The target was an SRCR domain of mouse SSC5D, a soluble scavenger receptor cysteine-rich domain-containing protein.

Target sequence: VRLADGPNRCAGRLEVWHAGLWGTVCDDSWDIRDATVACWELGCGKVRPRVGKTHYGPGTGPIWLDDMGCKGSEMSLSDCPSGAWGKHNCDHEEDVVLTCT

Starting antibody Fv, numbered sequentially along each chain: VH: QVQLVQSGAEVKKPGASVKVSCKAFGYTFRHYYIHWVRQAPGQGLEWVGWISPRSGRTRYAQKFQGRVTMTRDTSISTAYMELSRLRSDDTAVYYCARMSNGPEGPFDSWGQGTMVTVSS VL: DIQMTQSPSSVSASVGDRVTIACQASQYIDFVLNWYQQRPGKAPQLLIYAADILESGVPSRFSGSGSGTDFTLTINSLQPEDFATYYCQQYSNKTATFGGGTKLEIK

This is the structural model for those sequences.
């Protein structure tokens, strides 16, 4: 995973590598448990609150993940329940943005 | 400015159903979940559930499973909550609220509330 | 499910007083705790989100603190408009729960 187009490697648009392409994650039902796993996998510490409507621009690749169901203790996003890779009802205005410590 | 405008008060008999509407203004309706929260007279706030206007997907509090249905019409930016088999203890003000997209899930805008009275 | 316990259920105070309201989660929720003010006959309004961040337009006499399971809302130098009911709320595992509320009454 990576955080793209942000001020540092621990803030930005969340992207995952799958099938040879970087793709985004839809914010549909995204919550603190999902965000915690993402920040942890990145080695970026704890989730930080989003101040205002921070946006790092839309992604341009596929939307890889939707309906994330992390418990919060997983070592990576790929260990969390989710929809099938590439299956979604989203557009890039709904790409997850994330700020970690 | 973000605004949620709800339908008017309802008086219903036990066993009936009620459908409350919530029309959104001033933002892109499909980008934010709509939550429904009720408040019985003199009581605290009770979460009923949410709907994604984008997908139509819902989640309901267990207490309301089987009696509540949430829907939306994106063409008119309106969410609906229908509660069936009404009982006297369903008498409450029903609010719709928009959830901010942050992981903390705050309800940053609320409708004015719809009083539903269930009496025999 | 995560239960939210507020205390006290009511408080009597005077204009100018400092008031502290507590909220406790049954499970660890990190910073994911929001506070609302509800004046009589009105819809709730968001006051504080993420435990300690003031919503735009909220006076600086309001502050929040805490993390994990124990959270507080503090109102410094109460004003007449602050006499209302206050609720905490969490959102985790795709569900929300509210505390039972704290009614702040004029002494």
């Amino acid at each position: 995973v990576r955080l793209a187009d942000g001020p540092n490697r621990c803030a930005g648009r969340l992207e995952v590598w799958h099938a040879g392409l970087w793709g985004t994650v839809c914010d549909d039902s995204w919550d603190i448990r999902d965000a915690t796993v993402a920040c942890w996998e990145l080695g970026c510490g704890k989730v930080r609150p989003r101040v205002g409507k921070t946006h790092y621009g839309p992604g341009t690749g596929p939307i890889w993940l939707d309906d994330m169901g992390c418990k919060g203790s997983e070592m990576s996003l790929s260990d969390c329940p989710s929809g099938a890779w590439g299956k979604h009802n989203c557009d890039h205005e709904e790409d997850v943005v994330l700020t970690c410590t | 400015q973000v605004q949620l405008v709800q339908s008017g008060a309802e008086v219903k008999k036990p066993g009936a159903s009620v459908k409350v509407s919530c029309k959104a203004f001033g933002y892109t309706f499909r980008h934010y979940y709509i939550h429904w929260v009720r408040q019985a007279p003199g009581q605290g706030l009770e979460w009923v559930g949410w709907i994604s206007p984008r997908s139509g997907r819902t989640r309901y509090a267990q207490k309301f499973q089987g009696r509540v249905t949430m829907t939306r019409d994106t063409s008119i930016s309106t969410a609906y909550m229908e509660l069936s088999r009404l009982r006297s203890d369903d008498t409450a003000v029903y609010y719709c609220a928009r959830m901010s997209n942050g992981p903390e899930g705050p309800f940053d805008s609320w409708g004015q509330g719809t009083m539903v009275t269930v009496s025999s | 499910d995560i239960q939210m316990t507020q205390s006290p259920s009511s408080v009597s105070a005077s204009v100018g007083d400092r008031v502290t309201i507590a909220c406790q989660a049954s499970q660890y929720i990190d910073f994911v705790l929001n506070w609302y003010q509800q004046r009589p006959g009105k819809a709730p309004q968001l006051l504080i989100y993420a435990a300690d961040i003031l919503e735009s337009g909220v006076p600086s006499r309001f502050s929040g603190s805490g993390s994990g399971t124990d959270f507080t809302l503090t109102i410094n130098s109460l004003q007449p408009e602050d006499f209302a009911t206050y609720y905490c709320q969490q959102y985790s595992n795709k569900t929300a729960t509210f505390g039972g509320g704290t009614k702040l009454e004029i002494k």

All structures and binding effects below were computed rather than measured.

Round 1 made heavy-chain P103W in CDR-H3, where proline had rested against target I32. After this change, the binder was predicted to bind tighter, and it became the incumbent. Tryptophan kept I32 and reached target W30, D31, V47 and R50, while heavy-chain E104 gained a hydrogen bond to the R50 backbone. Better hydrophobic packing, or a loop freed from proline's rigidity, may have helped.

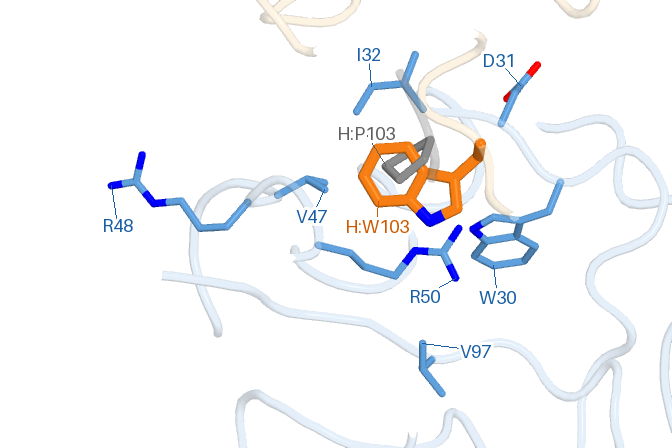
Heavy-chain P103W near target W30, I32, V47 and R50, with the old side chain gray, the new orange and target residues blue. In every panel, a dashed line is a polar contact in that particular model; the text goes by what most predictions agree on, which may be fewer bonds.

Round 2 tried light-chain Q27G in CDR-L1, where glutamine only grazed target R33. The predicted effect on binding was neutral, and the incumbent stayed. Glycine made no lasting contact, suggesting that this peripheral side chain had contributed little.

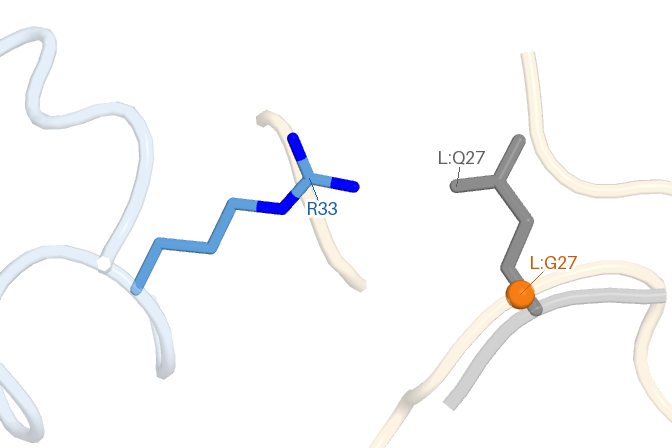
Light-chain Q27G near target R33.

Round 3 made heavy-chain R57Y in CDR-H2. Arginine had formed salt bridges with target D28 and D67 and a hydrogen bond with S29. Introduced into the incumbent, the change produced a large predicted loss in binding and was dropped. The variant could not be placed reliably, but neutral tyrosine presumably left those aspartates without a countercharge.

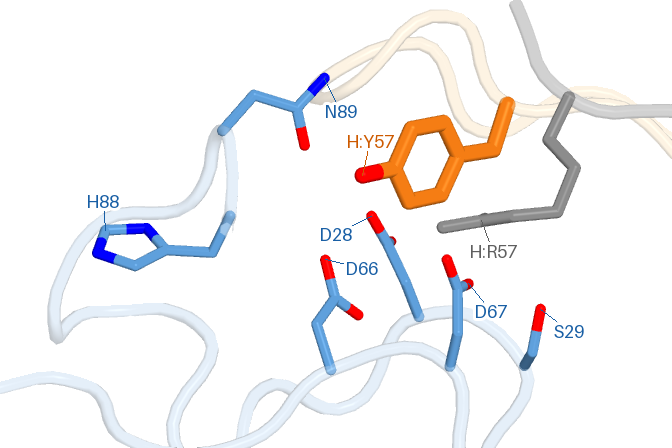
Heavy-chain R57Y near target D28, S29 and D67.

Round 4 tested light-chain K94Y in CDR-L3. Lysine had paired with target D31 and D34 and hydrogen-bonded to the S29 and M68 backbones. The result was a large predicted regression from the incumbent, which stood. No trustworthy pose emerged; a bulky ring probably could not replace an ammonium group among acids and backbone oxygens.

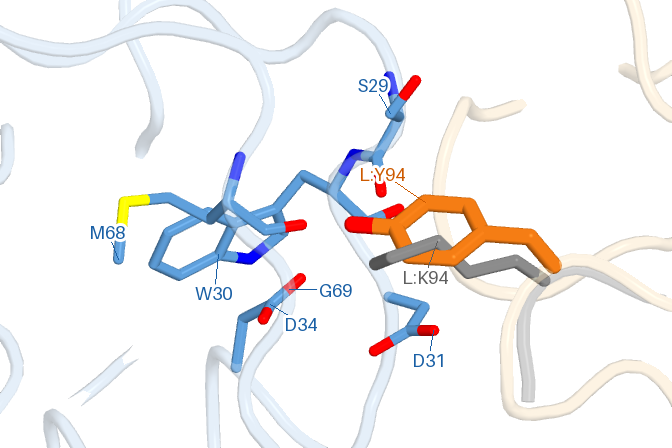
Light-chain K94Y, laid onto the earlier pose, near target S29, D31, D34 and M68.

Round 5 combined heavy-chain Y33L/light-chain S92D. The CDR-H1 tyrosine had hydrogen-bonded to target D28 and S29, while the CDR-L3 serine hardly reached I32 and R33. Afterward the binder was expected to bind tighter, and both changes were kept. Leucine lay against target D28, aspartate formed a salt bridge with target R33, and heavy-chain W50 met target S29. Either the repacking or the new charge pair could have been responsible.

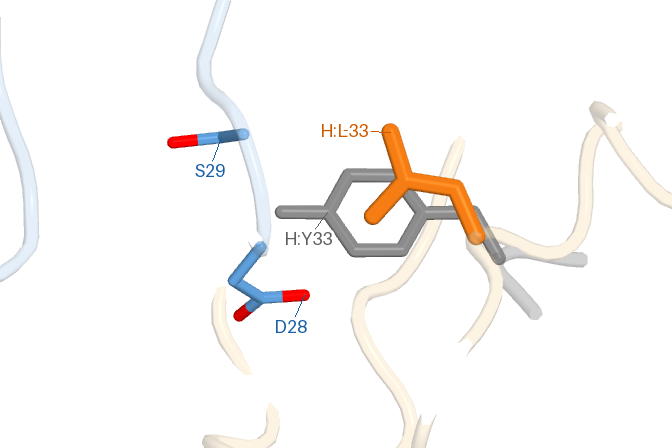
Heavy-chain Y33L near target D28 and S29.

Round 6 made heavy-chain R57T/light-chain Y91L. Arginine had paired with target D67, and the CDR-L3 tyrosine had leaned on target D31. The prediction was strongly unfavorable, so neither was retained. The binding geometry was uncertain. Lost positive charge was again a plausible cause, though the light-chain change may have contributed.

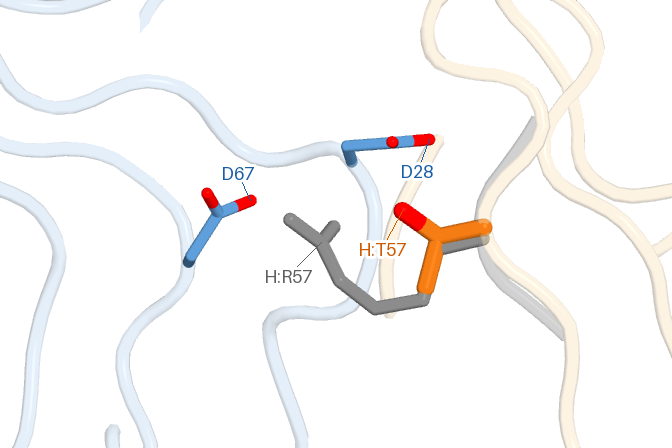
Heavy-chain R57T, laid onto the earlier pose, near target D28 and D67.

Round 7 tried light-chain D30M/K94Y. The CDR-L1 aspartate had touched target I32, and lysine had bridged target D31 and D34. In the incumbent, the pair produced a steep loss in predicted binding and was discarded. Modeling gave no dependable arrangement. K94Y had already been damaging alone, so the effect of D30M remained unknown.

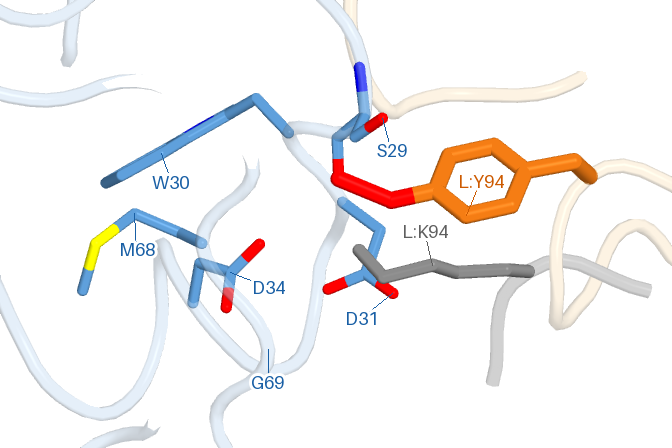
Light-chain K94Y near target S29, D31 and D34.

Round 8 made heavy-chain S52R/E104Y. The CDR-H2 serine had hydrogen-bonded to target D28, and the CDR-H3 glutamate to the target R50 backbone. This was a predicted regression, and the incumbent held. Arginine paired with target D27, D28 and E94, and tyrosine met P49, but the pose shifted and heavy-chain R30 and H31 lost target E94. The new salt bridges apparently did not repay the disruption.

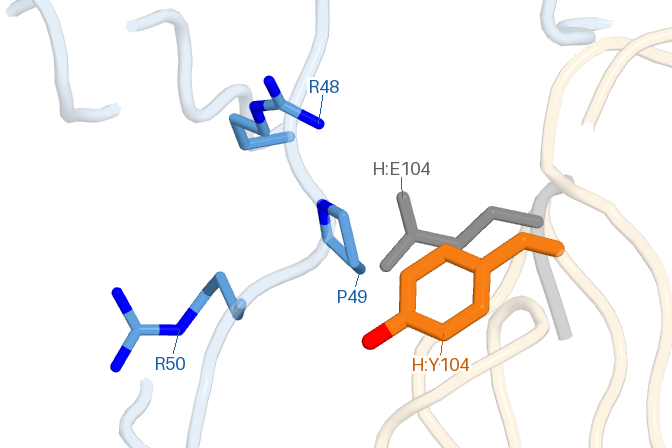
Heavy-chain E104Y near target R48, P49 and R50.

Round 9 combined heavy-chain R54E/light-chain F31Y. The CDR-H2 arginine had bridged target D28, D66 and E94 and lain along C26, N89 and C90; the CDR-L1 phenylalanine had covered target I32 and V47 through P49. After these changes, predicted binding was far looser, and both were dropped. New contacts could not be assigned with confidence. Repulsion between glutamate and the target's acids seemed the likeliest cause, although neither change was tested alone.

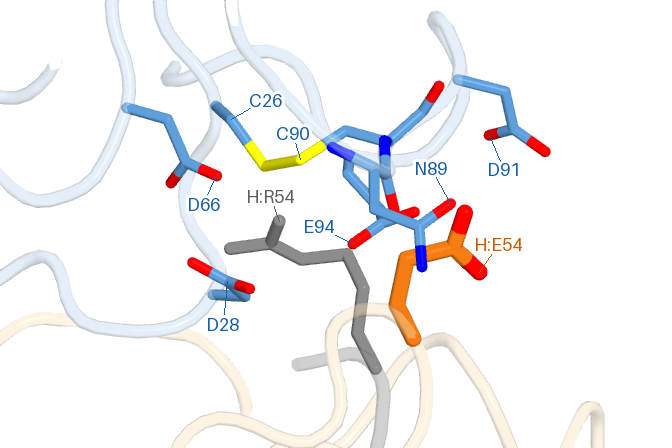
Heavy-chain R54E near target D28, D66 and E94.

Round 10 tested heavy-chain R54N/light-chain Y49N, replacing the same acid-binding arginine and a framework tyrosine that skimmed target R50 and G52. The computed effect was unfavorable, and the incumbent stayed. Heavy-chain N54 only brushed target D91, as light-chain N49 did target R50. A short, neutral side chain probably lacked the reach and charge that position 54 used.

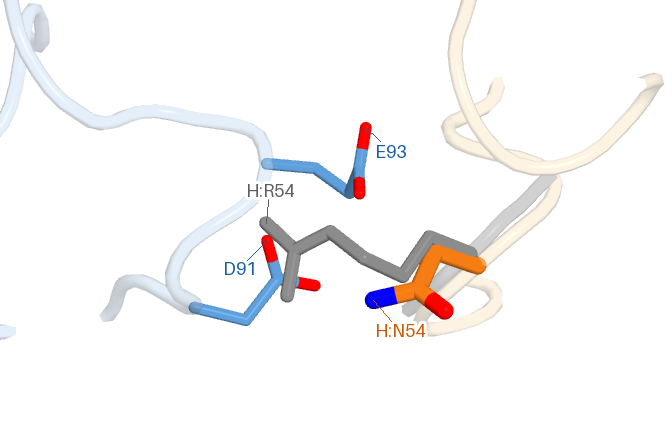
Heavy-chain R54N near target D91 and E93, with the old binder laid onto the new pose.

Round 11 made light-chain D92Y, where aspartate had paired with target R33. Introduced into the incumbent, it produced no appreciable change in predicted binding and was not kept. Tyrosine lay against target I32 and R33, so packing may have substituted for the salt bridge.

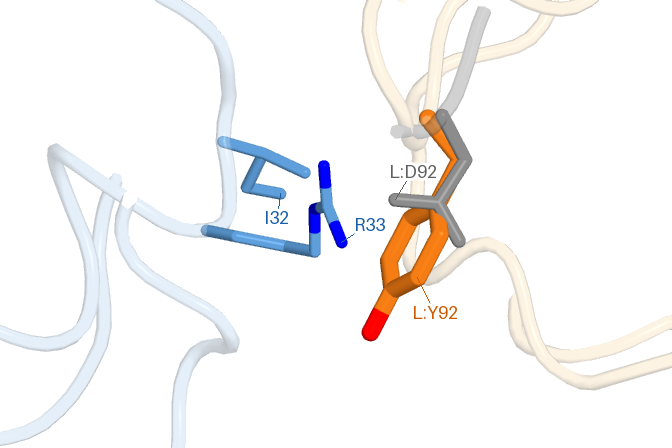
Light-chain D92Y near target I32 and R33.

Round 12 tried heavy-chain H31N/light-chain I53L. The CDR-H1 histidine had sat against target E93 and E94, and the CDR-L2 isoleucine against target P49. The pair was a predicted step back from the incumbent and was set aside. Asparagine scarcely reached E93, leucine scarcely reached P49, and heavy-chain R30 lost its bridge to target E94. Looser packing at either site could have explained it.

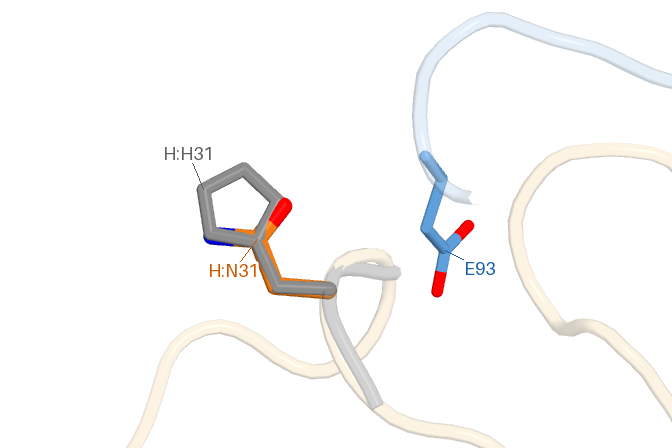
Heavy-chain H31N near target E93, with the old binder laid onto the new pose.

Round 13 made heavy-chain H31D alone, again replacing the ring beside target E93 and E94. Afterward the binder was expected to bind more loosely, so histidine stayed. Aspartate made only glancing contact with target H55 and E93, and heavy-chain R54 lost its bridge to target D66. Both replacements at 31 suggested that the ring's packing mattered, with charge repulsion a possible extra cost here.

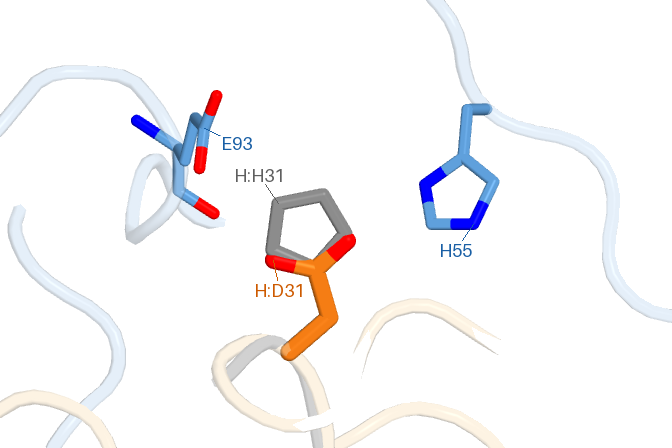
Heavy-chain H31D near target H55 and E93, with the old binder laid onto the new pose.

Round 14 tested heavy-chain W103V. Tryptophan had been touching target W30, D31, I32, A35 and V47. The prediction was favorable, and valine was carried forward. It touched only target D31 and I32, while heavy-chain H31 gained a hydrogen bond to target D91. The smaller footprint did not explain the gain. Perhaps both successors to proline eased the loop, and valine let the surrounding interface settle better.

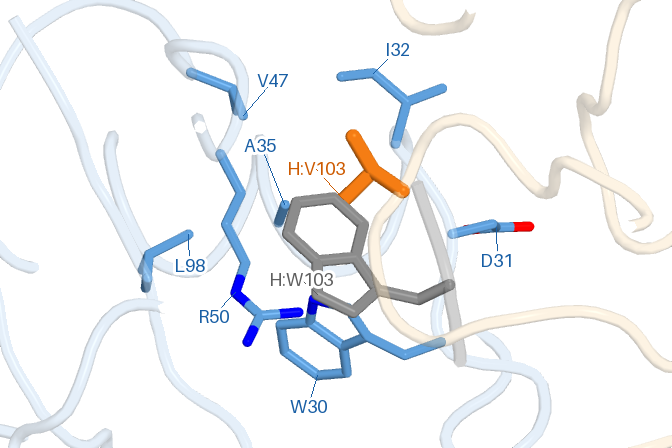
Heavy-chain W103V near target W30, D31, I32 and V47.

Round 15 combined heavy-chain R57H/light-chain K94H. Arginine had bridged target D28 and D67, and lysine target D27, D31 and D34. Placed in the incumbent, the changes produced a large predicted loss in binding and were rejected. The histidines hydrogen-bonded to target D67 and D31 respectively, but formed no salt bridges. Being shorter and mostly neutral, histidine probably complemented these acids poorly.

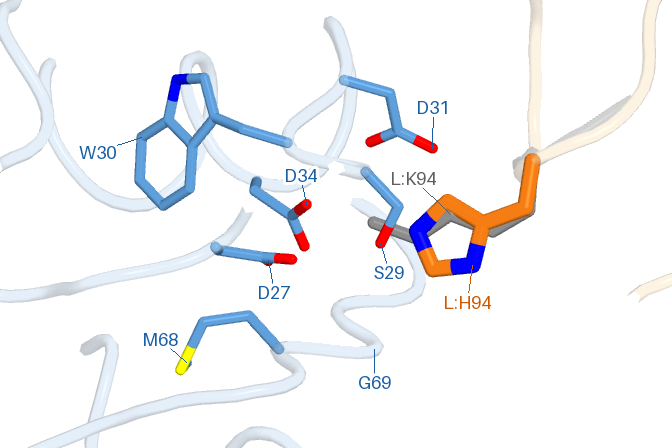
Light-chain K94H near target D27, D31 and D34.

Round 16 made light-chain Y49V, where tyrosine now hydrogen-bonded to the target G52 backbone. Predicted binding was about level with the incumbent, which remained. Valine had no stable contact, suggesting that this framework hydrogen bond was dispensable.

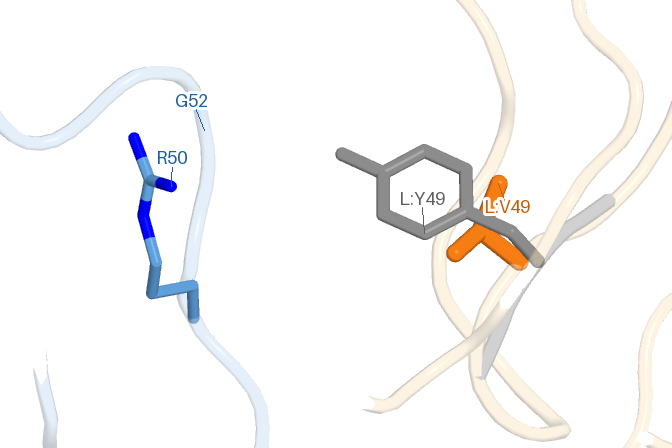
Light-chain Y49V near target R50 and G52.

Round 17 tried light-chain F31W, where phenylalanine had covered target I32, V47, R48 and P49. After the change, the binder was predicted to bind much as before, and phenylalanine stayed. Tryptophan lost I32 but kept the rest and hydrogen-bonded to the V47 backbone, apparently an even trade.

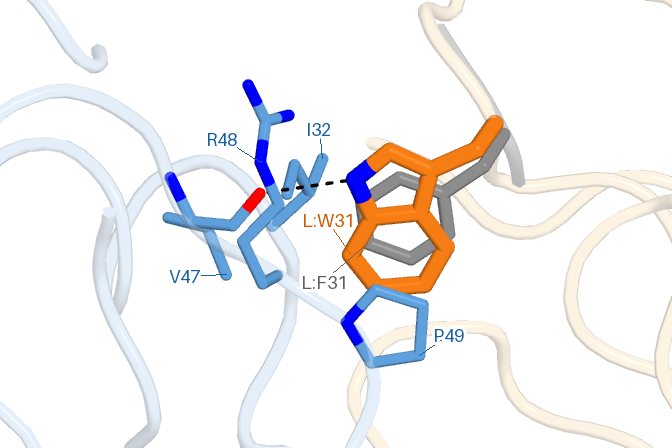
Light-chain F31W near target I32, V47, R48 and P49.

The best design carried heavy-chain Y33L/P103V and light-chain S92D. It was predicted to bind far better than the start, with moderate confidence in its modeled interface.

Final sequence: VH: QVQLVQSGAEVKKPGASVKVSCKAFGYTFRHYLIHWVRQAPGQGLEWVGWISPRSGRTRYAQKFQGRVTMTRDTSISTAYMELSRLRSDDTAVYYCARMSNGVEGPFDSWGQGTMVTVSS VL: DIQMTQSPSSVSASVGDRVTIACQASQYIDFVLNWYQQRPGKAPQLLIYAADILESGVPSRFSGSGSGTDFTLTINSLQPEDFATYYCQQYDNKTATFGGGTKLEIK

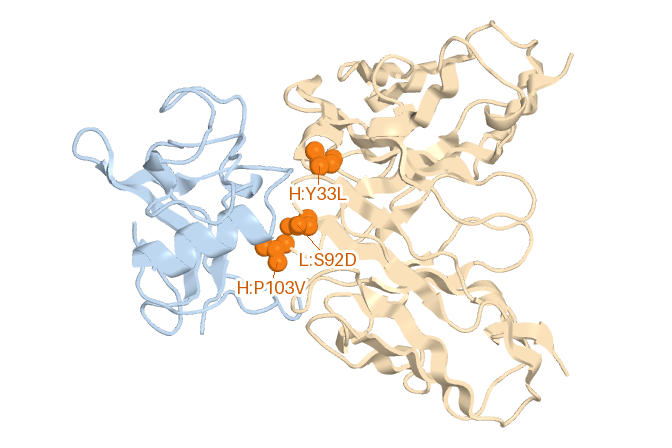
The final complex, with the target pale blue, the binder pale orange and side chains differing from the start as orange spheres.

Above all, the predictions favored long, positive side chains facing the target's acids: heavy-chain R54 and R57 around target D28, D66, D67 and E94, and light-chain K94 against target D27, D31 and D34. Every variant replacing one of these lost predicted binding, although R54 was never changed alone. Heavy-chain R30, untested, also paired with target D91 and E94, and histidine was preferred beside it at 31.

Around target I32 and V47 through P49, the models favored hydrophobic packing, with compact valine at heavy-chain 103 and phenylalanine or tryptophan at light-chain 31. Heavy-chain L33 and light-chain D92 helped as a pair, while light-chain 27, 49 and 92 tolerated the single changes tried. The predictions argued against neutralizing the basic anchors, placing acids opposite the acidic patch, or adding contacts at the price of shifting the pose.